# Substitutions in an antibody Fv directed at a Bacillota epimerase

Epimerase target: MDNYLEEFGKIFIKEVRDRTIDVFDRKTQGLMKSKESQLLFERVNKLNDEQKSLISDIIPQIVDLSIHNMLCLFEEHDEFQIIVGGENIADISDGLSGELYTSDGWIEKFSEQRY

Starting Fv, heavy and light chains: VH: EVQLVESGGGLVQPGGSLRLSCAASGFTYDDYGSHWVRQAPGKGLEWVASIFTESGVISYADSVKGRFTISADTSKNTAYLQMNSLRAEDTAVYYCARSDPDYYDPFLDSYVMVYWGQGTLVTVSS VL: DIQMTQSPSSLSASVGDRVTITCRASQSIYSSLAWYQQKPGKAPKLLIYSATSLASGVPSRFSGSRSGTDFTLTISSLQPEDFATYYCQQSGDIYTTFGQGTKVEIK

Predicted structure:
């Protein structure tokens, strides 16, 4: 089965989207060891539950905008290519950036994180 | 040259106390962690405690919580392990270890133990 | 609490052999894994950090890899000085844990 688009999407969501959200959630929950992360946690910890919930909702929106813009880069600039199994995934897809968010898209199919 | 030298090991009775020291030299670095790791005779490595003095984060293994206290004096570049209510199963060589910023991953907040002392033996027996 | 399951506990090998040691994390730690070598009576020595990166001064016959929560240390051609015990160590949270160790012995 020639499913290079789905192969990339599965790994991309898990290792980029879910990983980024998980790591940043740990930072805002005070689970990191660095001074910079603890200073951020101190500010977040002073917020009420509604404000903390807002922070939690914003995080995946920033991540999704960033990864969407990255996929647009590969659609719009053919001098940069993502090759899976010898195929440029931008050529396989009828809209690489749309693979993220459309019905039956990668986020809905593969993400274990909130969206 | 970077060196870590442990001291304070010895023979102690069950229920007793010891204070281990780990003096560091040859460093100019941000504190990315000071660690104690022990190894019972013929056994594997067991993490005991860590202190990140810049952030104030301290953590302990469950086996030593409430009995051991890690601390550091950054002006002396020395970490300490106060061990109270010692038990026979605490018998081990105690290593101190330190991280190095060249090996720190700031995105995953991942630290590794780059520098190790030679170890100091703690024996808990009657 | 993140558990590290290391295997095998021991192996026998000859000089020149390819040796593979594995660790599995009980939950995702991404690339927050290190490998250490320890010889009898000596402190451990860092070999690999960030799952795949070679520490300074470590020979290129050592390599690390990651597939999800499965981590592998490979020695491509075993040398006499490589007979030692090897440990993985995770640093994915404020707690850290070592694998049980793998003793590599002369066959």
């Amino acid at each position: 089965m020639d499913n290079y688009l789905e192969e990339f999407g599965k790994i991309f969501i898990k290792e980029v989207r879910d990983r980024t959200i998980d790591v940043f959630d740990r930072k805002t929950q005070g689970l990191m060891k660095s001074k910079e992360s603890q200073l951020l946690f101190e500010r977040v910890n002073k917020l009420n539950d509604e404000q903390k919930s807002l922070i939690s909702d914003i995080i995946p929106q920033i991540v999704d905008l960033s990864i969407h813009n990255m996929l647009c880069l590969f659609e719009e600039h053919d001098e940069f290519q993502i090759i899976v199994g010898g195929e440029n995934i931008a050529d396989i897809s009828d809209g690489l950036s749309g693979e993220l968010y459309t019905s039956d898209g990668w986020i809905e199919k593969f993400s274990e994180q909130r969206y | 040259e970077v060196q870590l030298v442990e001291s304070g090991g010895g023979l102690v009775q069950p229920g007793g106390s010891l204070r281990l020291s780990c003096a560091a030299s040859g460093f100019t670095y941000d504190d990315y962690g000071s660690h104690w790791v022990r190894q019972a005779p013929g056994k594997g490595l067991e993490w005991v405690a860590s202190i990140f003095t810049e952030s104030g984060v301290i953590s302990y293994a469950d086996s030593v919580k409430g009995r051991f206290t890690i601390s550091a004096d950054t002006s002396k570049n020395t970490a300490y392990l106060q061990m109270n209510s010692l038990r026979a199963e605490d018998t081990a060589v105690y290593y101190c270890a330190r991280s190095d910023p060249d090996y720190y991953d700031p995105f995953l907040d991942s630290y590794v133990m780059v520098y190790w002392g030679q170890g100091t033996l703690v024996t808990v027996s009657s | 609490d993140i558990q590290m399951t290391q295997s095998p506990s021991s192996l026998s090998a000859s000089v020149g052999d390819r040796v593979t040691i594995t660790c599995r994390a009980s939950q995702s730690i991404y690339s927050s894994l290190a490998w250490y070598q320890q010889k009898p009576g000596k402190a451990p020595k860092l070999l690999i950090y960030s799952a795949t990166s070679l520490a300074s001064g470590v020979p290129s016959r050592f390599s690390g890899s990651r597939s999800g929560t499965d981590f592998t240390l490979t020695i491509s051609s075993l040398q006499p000085e490589d007979f030692a015990t090897y440990y993985c160590q995770q640093s994915g949270d404020i707690y850290t844990t070592f694998g049980q160790g793998t003793k590599v012995e002369i066959k």

The site comprised a helical stretch of the target from Lys14 to Arg26, a loop from Gly30 to Ser34, and the start of the next helix through Gln38. Heavy CDR-H2, heavy CDR-H3 and light CDR-L3 converged on target Lys33, while heavy Leu108 and light Tyr30 lay against target Arg19.

All structures and binding outcomes were computed, and none was measured. Residues were numbered sequentially along each chain, and each variant was compared with the baseline, the best design up to that point.

## The heavy-chain loops

The interaction between the target and the heavy D109Q/light Y30L variant was predicted to suffer greatly. Heavy Asp109 had formed a salt bridge with target Lys33 and hydrogen bonds to the backbone of Lys33 and Ser34. Glutamine removed that charge, and leucine replaced the ring beside target Arg19. The variant could not be placed reliably, so its contacts were unknown.

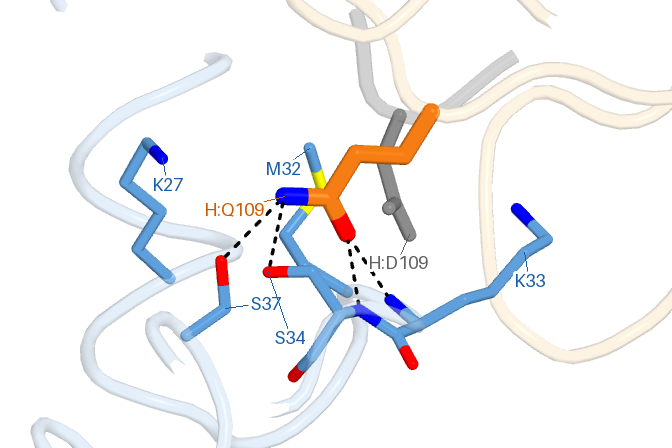
Heavy D109Q near target Met32, Lys33 and Ser34, with the old side chain gray, the new one orange and target residues blue. The close-ups each come from a single predicted structure, whose polar contacts are dashed; the text goes by what most predictions agree on, which may be fewer bonds.

With heavy D109L/light Y30A, the binder was expected to bind far less avidly. Leucine could not reproduce the aspartate's polar bonds, and alanine offered target Arg19 little surface. Again no dependable pose emerged, and neither substitution could be blamed alone.

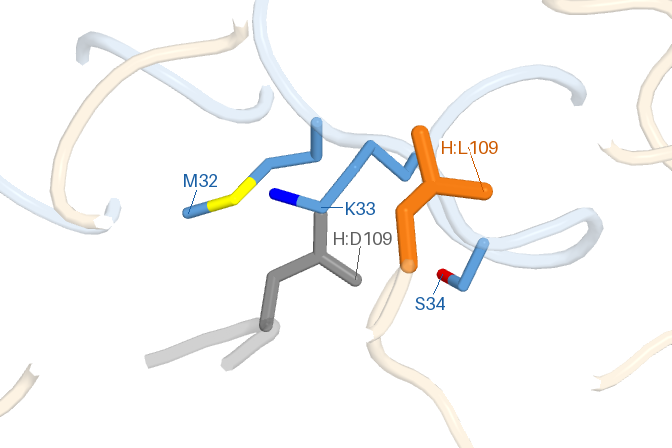
Heavy D109L, laid onto the earlier pose, with target Met32, Lys33 and Ser34.

Within the binder, heavy S55D/Y104W decreased the predicted affinity. Heavy Ser55 had hydrogen-bonded to the target Lys33 backbone and nestled against Ser34, Lys35 and Gln38. Aspartate, which lacks a hydroxyl donor, only grazed Lys35, and heavy Asp109 lost its salt bridge. Heavy residue 104 scarcely reached target Ser34 with either ring, suggesting that the serine mattered more.

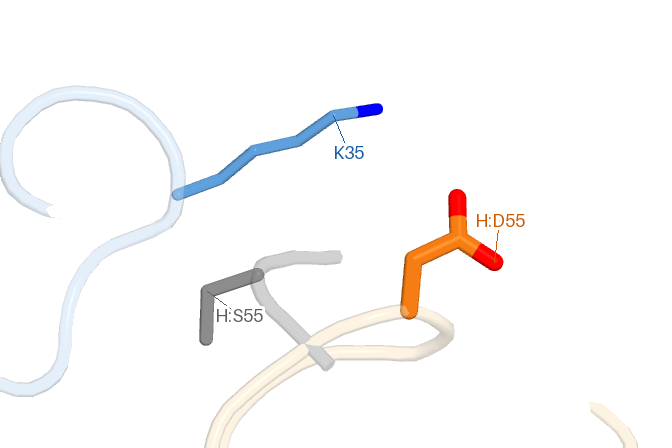
Heavy S55D beside target Lys35, with the old binder laid onto the new pose.

Once heavy E54D was introduced, the modelled binding was neither tighter nor weaker. The shorter acid rested against target Lys35 as glutamate had, and the baseline was kept.

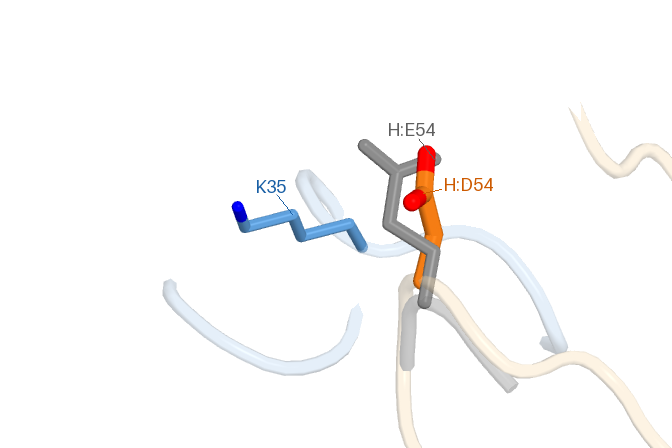
Heavy E54D beside target Lys35.

The computed affinity of heavy L108E/light G92A came out ahead, and this variant became the baseline. Heavy Leu108 had simply leaned on target Arg19, whereas glutamate formed a salt bridge with it. Light Ala92 remained peripheral, near target Arg26 and Lys33, although neighboring light Ser91 gained a hydrogen bond from its backbone to Lys33. The charge pairing was a plausible cause, but was not tested alone.

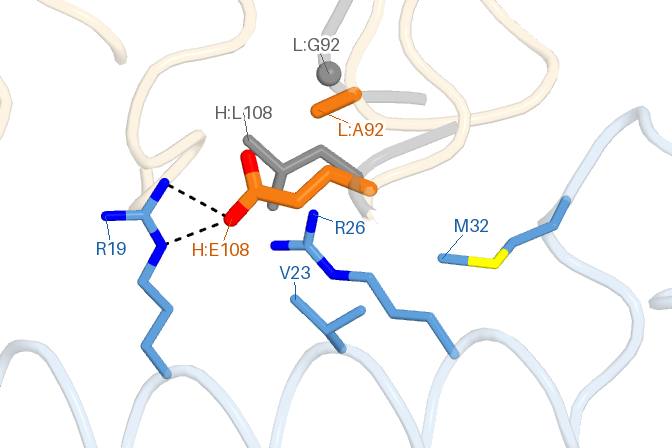
Heavy L108E/light G92A with target Arg19, Val23, Arg26 and Met32.

## Around target Lys33 and Lys35

The predicted interaction suffered in the heavy F52L/D109N variant. Heavy Leu52 still lay against target Lys33, as phenylalanine had. Heavy Asn109, however, only touched target Ser34, having lost the aspartate's salt bridge and hydrogen bonds. Since asparagine is similar in size but neutral, the charge probably helped hold this loop.

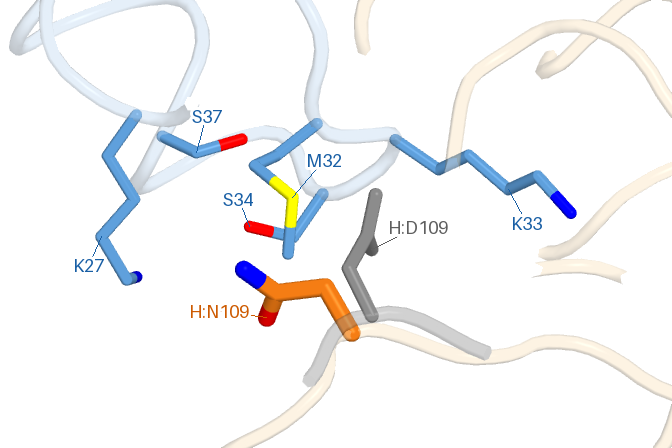
Heavy D109N near target Met32, Lys33 and Ser34.

With heavy E54D, now on the newer baseline, the binder was expected to bind much as before. Contact with target Lys35 persisted, and the substitution was again not retained.

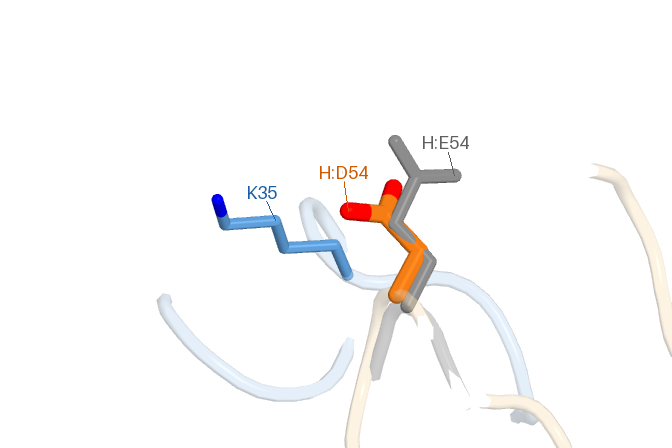
Heavy E54D next to target Lys35.

Light D93S did not appreciably alter the predicted affinity and was not carried forward. Light Asp93 had hydrogen-bonded to target Lys33 through its backbone, while serine only brushed that residue. Neither the bond nor the charge appeared essential.

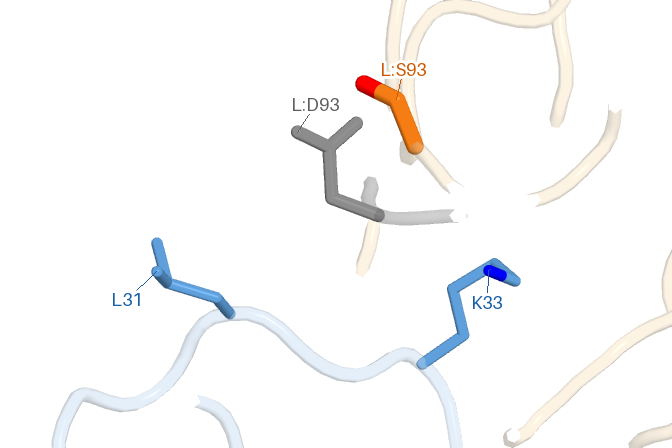
Light D93S with target Leu31 and Lys33.

Once heavy S55N/light S28D was introduced, the Fv became a weaker binder in the model. Heavy Asn55 kept the hydrogen bond to the target Lys33 backbone but lost serine's close fit against Lys35 and Gln38, perhaps because it was larger. Light residue 28 gave up its backbone hydrogen bond to target Arg26, and the aspartate barely reached Arg26 or Lys14. The heavy Asp109 salt bridge also disappeared.

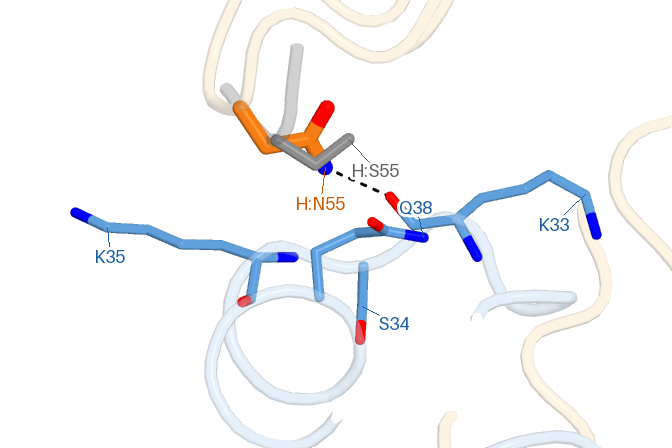
Heavy S55N with target Lys33, Ser34, Lys35 and Gln38.

The predicted affinity of heavy F52T/light S28F came out behind the baseline. Threonine hardly reached target Lys33, whose long side chain the heavy Phe52 ring had supported, and heavy Asp109 lost both its salt bridge and its own backbone's hydrogen bond to that lysine. Light Phe28 traded the bond to target Arg26 for contact with Lys14.

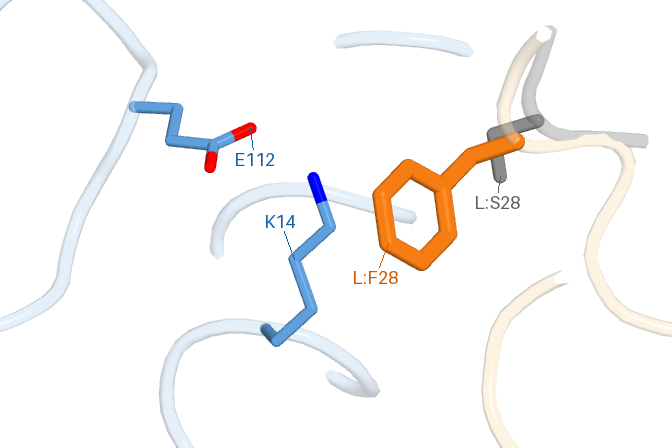
Light S28F with target Lys14 and Glu112.

The modelled interaction benefited from heavy F52Y/light S91D, which became the baseline. Heavy Tyr52 preserved the aromatic contact with target Lys33. Light Asp91 kept serine's backbone hydrogen bond to that lysine and added a salt bridge, while heavy Asp109 lost its own. The lysine thus changed acidic partners, and light Asp93 came to rest on target Leu31. The two substitutions' contributions were not separated.

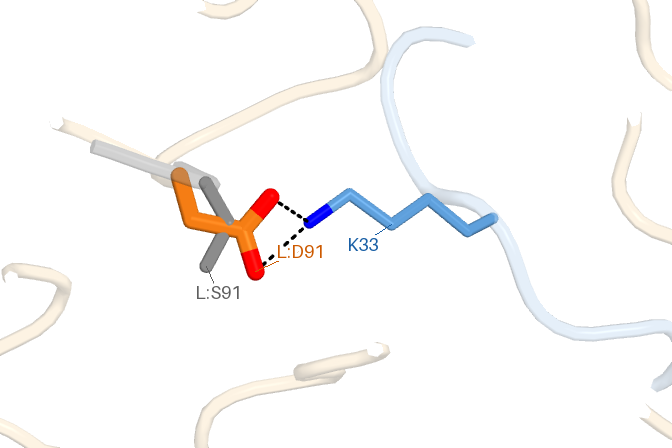
Light S91D beside target Lys33.

## The light-chain loops and adjoining CDR-H3

With light S31Y/I94E, the binder was expected to bind less avidly. Light Ile94 had covered target Leu31, Met32 and Lys33 and formed a main-chain hydrogen bond with Leu31. Glutamate made no stable contact, consistent with a charge being ill suited to this largely nonpolar patch. Light Tyr31 replaced serine's hydrogen bond to target Arg19 with simple packing, and heavy Asp109 lost two hydrogen bonds to the target loop.

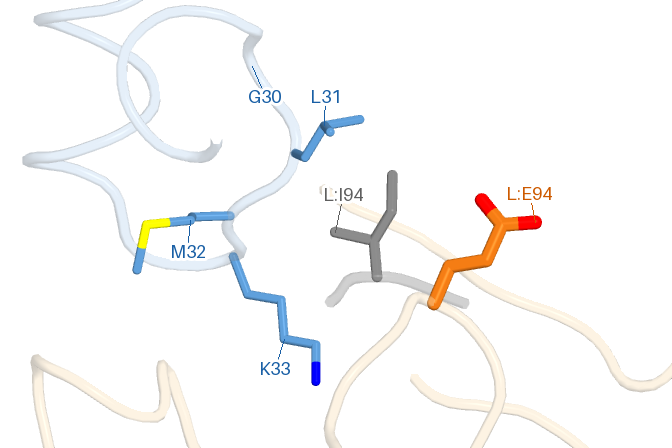
Light I94E with target Gly30, Leu31, Met32 and Lys33.

Heavy Y111Q/light S28G left the predicted affinity essentially unaltered, so the baseline stood. Heavy Gln111 kept tyrosine's contact with target Lys33 but not with Ser34. Light Gly28 formed a backbone hydrogen bond to target Arg26, where serine had no lasting contact in this baseline, and light Tyr30 reached target Val23. Gains and losses may have offset each other.

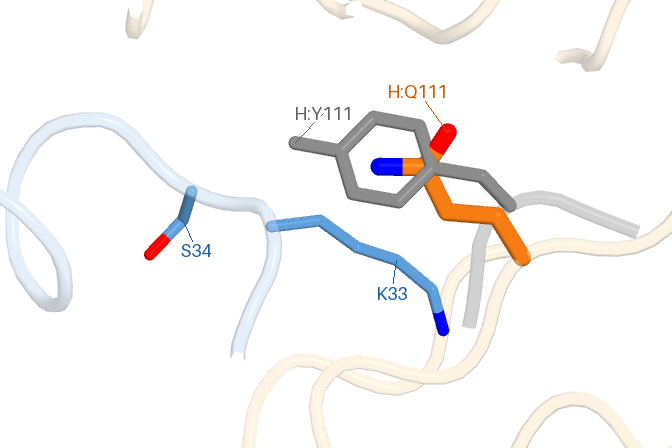
Heavy Y111Q with target Lys33 and Ser34.

Once light D93T was introduced, the Fv became a tighter binder by prediction, and the substitution was retained. Threonine lay against target Leu31, as aspartate had. Light Tyr95 also gained contact with Leu31, light Tyr30 with target Val23, and heavy Val57 with target Lys33, although light Ala92 lost a backbone hydrogen bond to target Arg26. Because serine had made no difference on an earlier baseline, threonine's methyl group beside the leucine may have mattered more than removal of the charge.

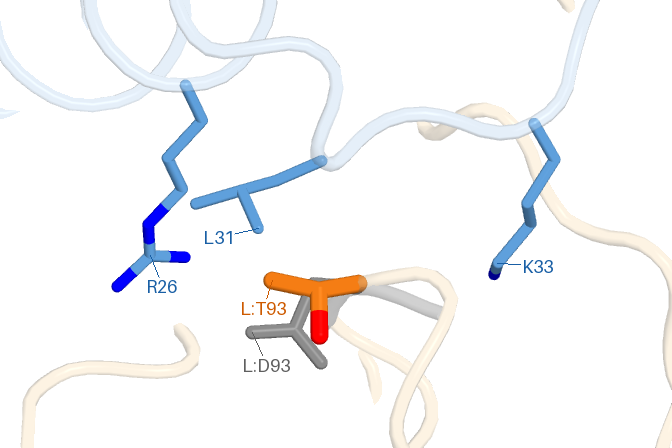
Light D93T with target Arg26, Leu31 and Lys33.

## What the target wanted from a binder

The best design carried heavy F52Y/L108E and light S91D/G92A/D93T. It was predicted to bind far better than the starting Fv, with a confidently modelled interface.

Final Fv: VH: EVQLVESGGGLVQPGGSLRLSCAASGFTYDDYGSHWVRQAPGKGLEWVASIYTESGVISYADSVKGRFTISADTSKNTAYLQMNSLRAEDTAVYYCARSDPDYYDPFEDSYVMVYWGQGTLVTVSS VL: DIQMTQSPSSLSASVGDRVTITCRASQSIYSSLAWYQQKPGKAPKLLIYSATSLASGVPSRFSGSRSGTDFTLTISSLQPEDFATYYCQQDATIYTTFGQGTKVEIK

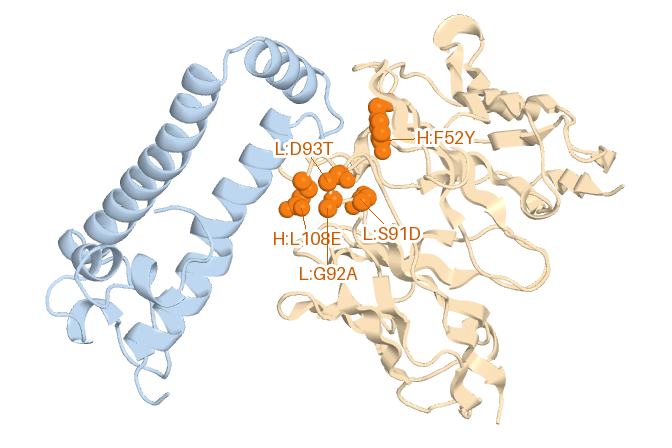
The final complex, with the target pale blue, the binder pale orange and side chains differing from the start as orange spheres.

The predictions favored enclosing target Lys33 with an aromatic ring at heavy 52, an aspartate at light 91 to pair with its charge, and heavy Asp109 and Ser55 to bond to the loop backbone. Target Arg19 was well served by glutamate at heavy 108, alongside light Tyr30 and Ser31. Target Leu31 suited uncharged, branched side chains, namely light Thr93 and Ile94. Heavy 54 accepted either acid.

Predicted binding fell in variants that neutralized heavy Asp109, enlarged heavy Ser55, removed the ring at heavy 52 or placed a charge at light 94, although each of these came with a second substitution. On this basic site, the predictions favored added acids where they formed a salt bridge, and not where they merely lay near a lysine or arginine.